Interviewer: The target is a response regulatory domain-containing protein from Pseudomonas: MTTTLTLLDGGLLPIQGEIIVIEDDPTLRSLMVDIVAEIGAKAVAFDTADDALTYLLEGHDQCRLVIADQSVPGQIQGIEFIEMVRGRWPYIGAILTSGYLIDPTTVPPSTIYLHKPWSLDDLVIAVASLLQPDHPISKI

The starting design is a 65-residue minibinder: MTARERRRRYVERLVKLAEENFEAFSEENQRKVLRLKREVEKGDEEKEDRLEMELFKFLAKVLPN

Modelled complex:
């Protein structure tokens, strides 16, 4: 049994397209790539938001969702990245992660905030609510 | 790779992207590309962060979808 099939048994429909992951911790980044693969999407991972935004501007139009840590190296932090992405590509969903307390009023509209440490369930529920709002998933 | 070397690589990629789409831009935006390209070519390290952000914001607005 592949791990993708196990996650899909939890009510998440298969995800087509790319999910961008921006996380500078290589262990957590690798874990997030594995989770994205388990839900059936292609992960494209970066350690900076600058690189991820360049990737999107270069015409990679299969992205359905971005998962961005607030504190990453480079000029662009997670909140600003999400604001720029949502402004140009309103169809792309956004999840903001952070290990620090974030003032909720600074989280961009229509963005799900996940405070670290988050569980696999937390991430899957967030993905579902952005990509399949008609089929919401809740913790049991 | 140092943080400065990474930023220079992003700026170079963004200029290349602007050049590849140059003929699709309006005349006003073409002039802005030429101005930004000249500023990047000067290599002023103190301006690299501003130029990178300027390029990101410009291209996010003007590139065709």
């Amino acid at each position: 049994m592949t791990t993708t099939l196990t996650l899909l048994d939890g009510g998440l429909l298969p995800i087509q397209g790319e999910i961008i992951v921006i996380e500078d911790d290589p262990t957590l980044r690798s874990l997030m790539v594995d989770i994205v693969a388990e839900i059936g999407a292609k992960a494209v991972a970066f350690d900076t938001a600058d690189d991820a935004l360049t990737y999107l501007l270069e015409g990679h139009d299969q992205c359905r969702l971005v998962i961005a840590d607030q504190s990453v190296p480079g000029q662009i932090q997670g909140i600003e990245f999400i604001e720029m992405v949502r402004g140009r590509w309103p169809y792309i969903g956004a999840i903001l992660t952070s290990g620090y307390l974030i003032d909720p009023t600074t989280v961009p509209p229509s963005t799900i905030y996940l405070h670290k440490p988050w569980s696999l369930d937390d991430l899957v529920i967030a993905v579902a609510s952005l990509l399949q709002p008609d089929h919401p998933i809740s913790k049991i | 790779m140092t943080a400065r070397e990474r930023r220079r690589r992003y700026v170079e990629r963004l200029v290349k992207l602007a050049e590849e789409n140059f003929e699709a831009f309006s005349e006003e935006n073409q002039r802005k590309v030429l101005r930004l390209k000249r500023e990047v070519e000067k290599g002023d390290e103190e301006k690299e962060d501003r130029l990178e952000m300027e390029l990101f914001k410009f291209l996010a607005k003007v590139l065709p979808n």

How does it sit on the target?

Designer: Its first helix faces an acidic stretch of the target that includes D47, D51 and E58. Its third helix lies over target L53, L57, Q75 and I76, and its tail reaches target R88. All structures and binding effects here are model predictions, so experiments might show something different.

Interviewer: What does K57->L do to the binder?

Designer: Binder K57 only grazes target E80 and M84. The mutant scores about level with the start, which remains the parent, the design we compare against. Leucine just brushes target M84, suggesting that neither side chain contributes much.

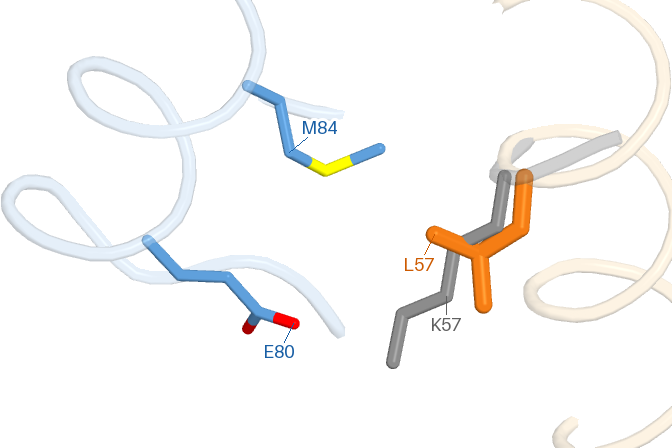
K57->L beside target E80 and M84, with the old side chain gray, the new one orange and target residues blue. Only one of the repeated predictions is pictured each time, with dashes for its possible hydrogen bonds; a bond that most other predictions lack is treated as absent in the text.

Interviewer: And R13->S?

Designer: Binder R13 forms salt bridges with target D51 and E58 and rests against T54. The modelled interaction gets much weaker. No reliable pose emerges, but serine, short and uncharged, presumably cannot replace those bridges.

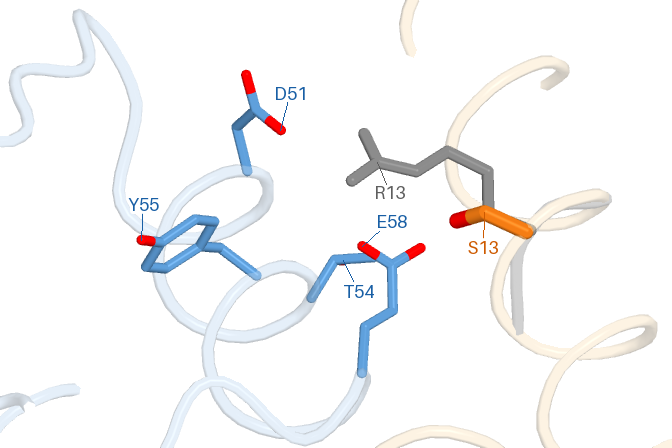
R13->S overlaid on the parent's pose, with target D51, T54, Y55 and E58.

Interviewer: What about F56->L?

Designer: The binder's ring sits among target D50, L53, T54, L57 and I76. This mutant scores below the parent. Its placement is uncertain, though the smaller leucine probably covers less of that broad patch.

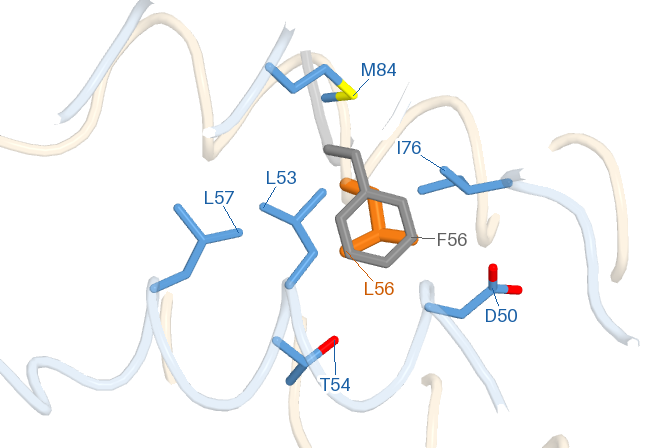
F56->L among target D50, L53, T54, L57, I76 and M84.

Interviewer: How does A60->L fare?

Designer: Binder A60 makes only a backbone hydrogen bond to target R88. The mutant comes out far ahead in the prediction and becomes the parent. Leucine keeps that bond and nestles against target L53, L57, M84, R88 and W89, apparently filling a hydrophobic pocket that alanine leaves empty. Elsewhere, binder L59 now meets target L57, and binder D49 and E52 hydrogen-bond to target Q75.

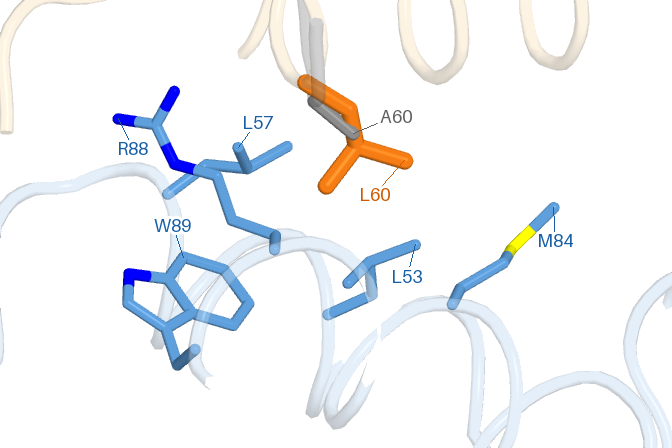
A60->L with target L53, L57, M84, R88 and W89.

Interviewer: What happens with D49->P?

Designer: Binder D49 leans on target Q75 and shares a backbone hydrogen bond with it. The modelled interaction gets stronger, so proline is carried forward. Only the hydrogen bond remains, and the contacts don't explain the gain. Proline may steady the early part of the helix, or shedding a negative charge may suit this acidic target.

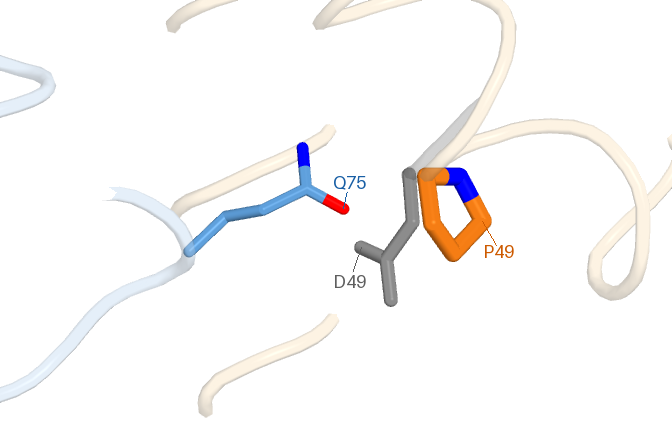
D49->P beside target Q75.

Interviewer: And L60->M?

Designer: Binder L60 occupies the pocket lined by target L53, L57, M84, R88 and W89. Methionine scores below the parent. It reaches the same residues, although binder L59 loses contact with target L57. Branched leucine may fit more snugly than a flexible, unbranched chain.

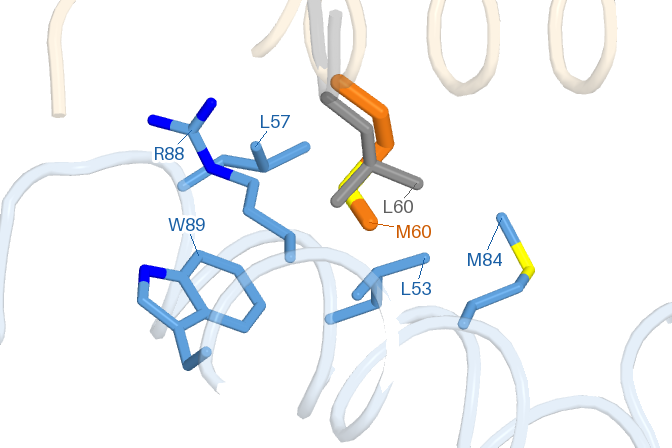
L60->M with target L53, L57, M84, R88 and W89.

Interviewer: On the first helix, what does L17->Q do?

Designer: Binder L17 lies against target L57 and E58. The mutant falls far behind in the prediction. Glutamine finds no lasting contact, and the binder shifts: its R6 trades target D47 for E58, while its Y10 leaves target T48 and D50 and meets L57. A polar amide probably makes a poor partner for the target's leucine.

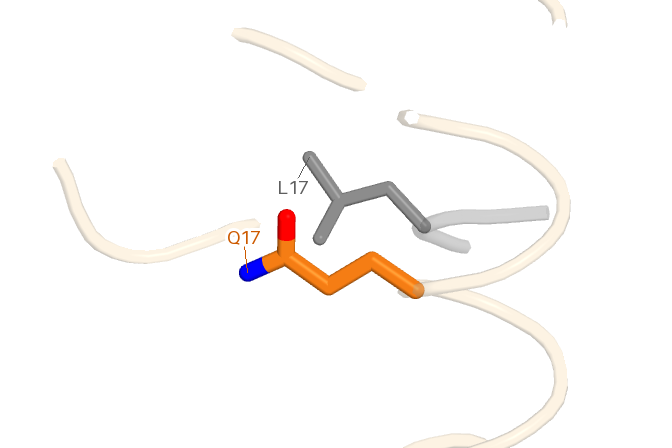
L17->Q, with the parent overlaid on the mutant's pose and no target residue near enough to draw.

Interviewer: And L17->V?

Designer: The parent again has leucine against target L57 and E58. Valine scores above it and is kept. Both contacts persist, and binder L14 now touches target T54. A smaller hydrophobic side chain may let the helix settle closer.

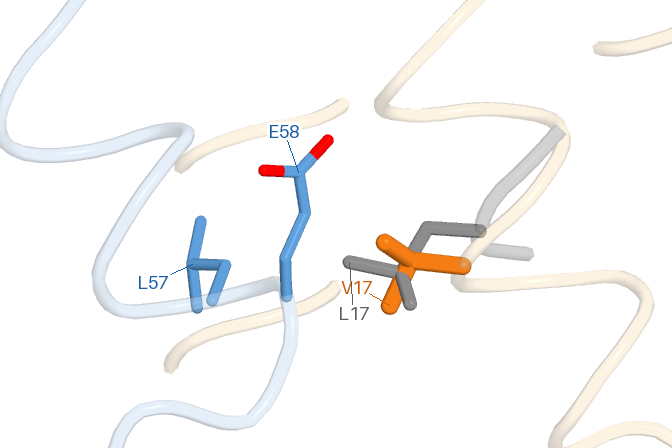
L17->V beside target L57 and E58.

Interviewer: What comes of L60->W?

Designer: Binder L60 sits in its pocket beside target M84 and W89. With tryptophan, the modelled interaction gets far weaker. There is no dependable pose, but the double ring is probably too large for a space that prefers leucine to both alanine and methionine.

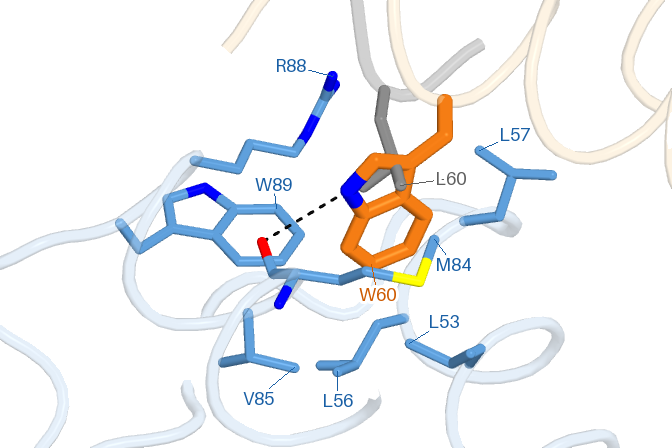
L60->W among target L53, L56, L57, M84, V85, R88 and W89.

Interviewer: How about R7->M?

Designer: In this parent, binder R7 only skims target Q75. The mutant scores far below the parent and cannot be placed reliably. So light a contact doesn't explain the drop, though arginine's charge might help attract the acidic surface or stabilize the binder itself.

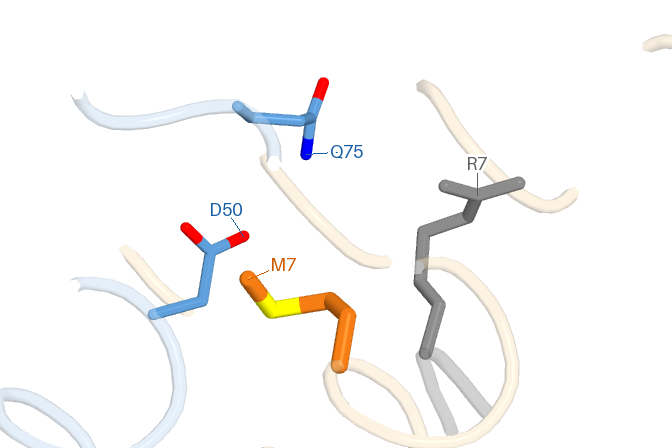
R7->M overlaid on the parent's pose, near target D50 and Q75.

Interviewer: What does L14->S do?

Designer: Binder L14 rests on target T54. Serine comes out far behind in the prediction. It holds no consistent contact and the pose moves, with binder R6 losing target D47 and binder Y10 losing target T48 and D50. Leucine's nonpolar bulk probably helps seat the first helix.

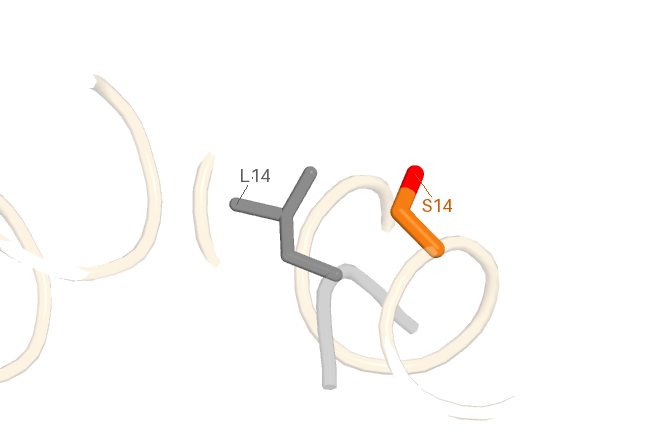
L14->S, with the parent overlaid on the mutant's pose and no target residue within drawing range.

Interviewer: On the third helix, what about E52->D?

Designer: Binder E52 hydrogen-bonds to target Q75 but lies near another negative charge, target D50. The modelled interaction becomes much weaker, and the pose is unresolved. Aspartate keeps the charge on a shorter arm, so it may retain the repulsion while losing the hydrogen bond.

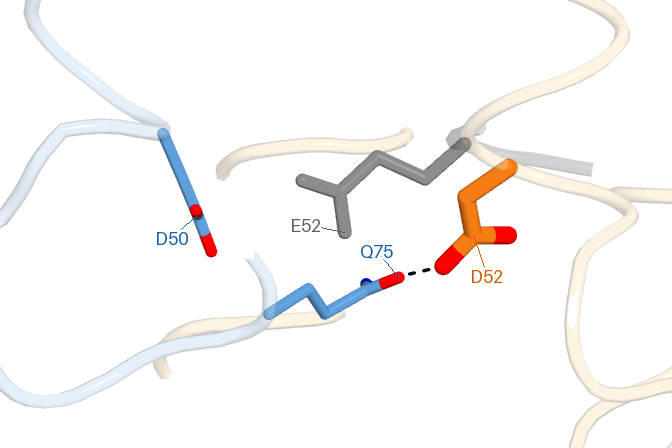
E52->D beside target D50 and Q75.

Interviewer: And E52->L?

Designer: This replaces the same glutamate between target D50 and Q75. The mutant comes out ahead in the prediction and becomes the parent. Leucine makes only glancing contact with either, while binder R6 gains a salt bridge to target D51. Relieving the repulsion seems worth more than the lost hydrogen bond, and leucine also suits a helix better than aspartate does.

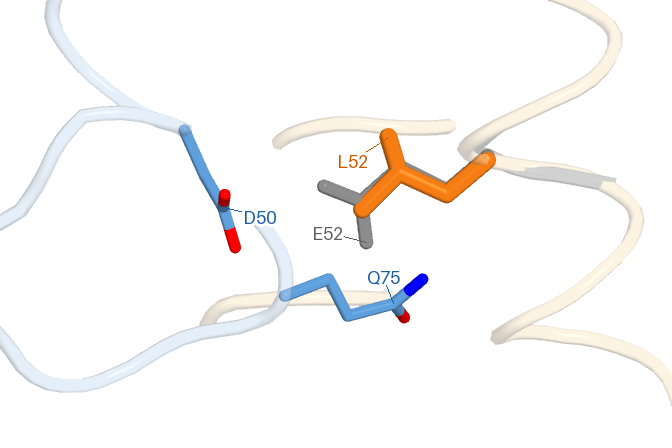
E52->L beside target D50 and Q75.

Interviewer: How does L59->Q compare?

Designer: Binder L59 presses against target L57. Glutamine scores far below the parent. Its pose is too uncertain to read, but a polar group likely spoils a useful contact between two leucines.

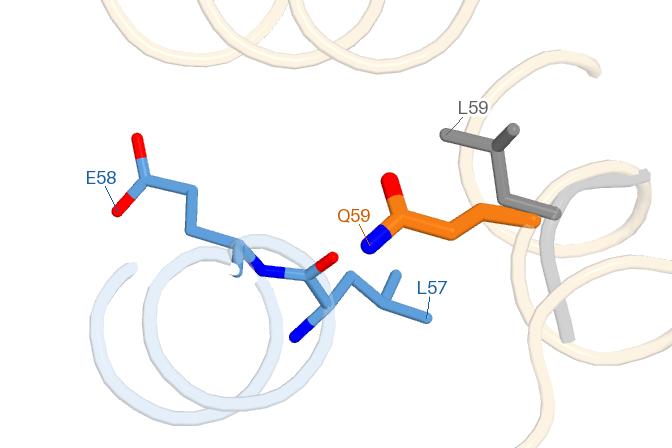
L59->Q overlaid on the parent's pose, with target L57 and E58.

Interviewer: What happens with R13->H?

Designer: Binder R13 bridges target D51 and E58 while lying along T54. The mutant lands far behind in the prediction. Histidine scarcely reaches target E58, and both bridges vanish. Binder Y10 gains a hydrogen bond to target D51, but binder P49 loses target Q75 and binder L63 loses target L57. Like serine, histidine probably lacks the necessary reach and steady positive charge.

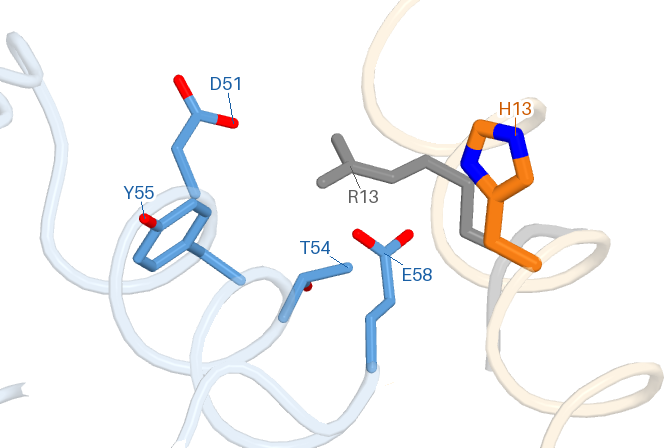
R13->H with target D51, T54, Y55 and E58.

Interviewer: And V17->W?

Designer: Binder V17 tucks against target L57 and E58. Tryptophan makes the modelled interaction much weaker, leaving no trustworthy pose. Its bulk may push the helix away, which would fit the preference for valine over leucine.

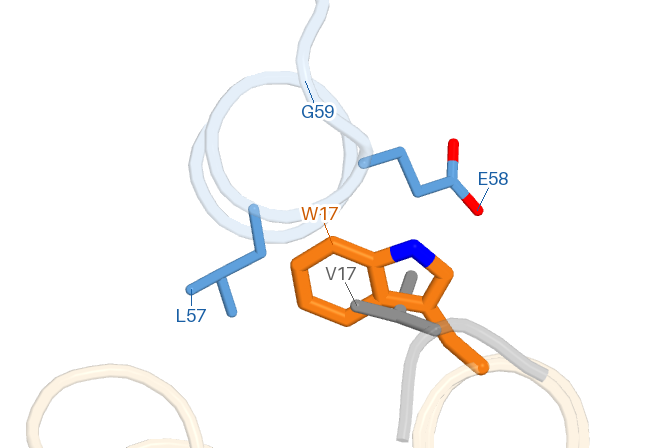
V17->W beside target L57, E58 and G59.

Interviewer: Which design ranks highest overall?

Designer: The one combining L17->V, D49->P, E52->L and A60->L. It scores far above the start, and its interface is predicted with confidence. Its sequence is: MTARERRRRYVERLVKVAEENFEAFSEENQRKVLRLKREVEKGDEEKEPRLLMELFKFLLKVLPN

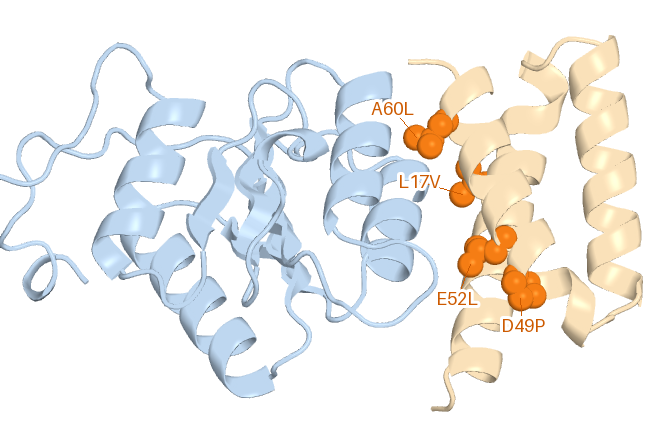
The whole final complex, with the target pale blue, the binder pale orange and side chains that differ from the start as orange spheres.

Interviewer: So what does this target want from a binder?

Designer: The predictions favor well-sized hydrophobic side chains around target L53, T54 and L57. On the binder, that means an aromatic ring at 56, leucine at 60 for the pocket by target M84 and W89, leucines at 14 and 59, and a compact valine at 17.

They also favor positive charge facing the target's acids, with binder R13 spanning target D51 and E58, and arginine retained at 7 for less obvious reasons. Proline at 49 and leucine at 52 are preferred to acidic residues. Binder R6 and Y10 engage the acidic stretch and the tail hydrogen-bonds to target R88, though no mutant tests those positions.

The predictions argue against polar replacements at binder positions 14, 17 and 59, tryptophan at 17 or 60, giving up either R7 or R13, and placing a negative charge beside target D50.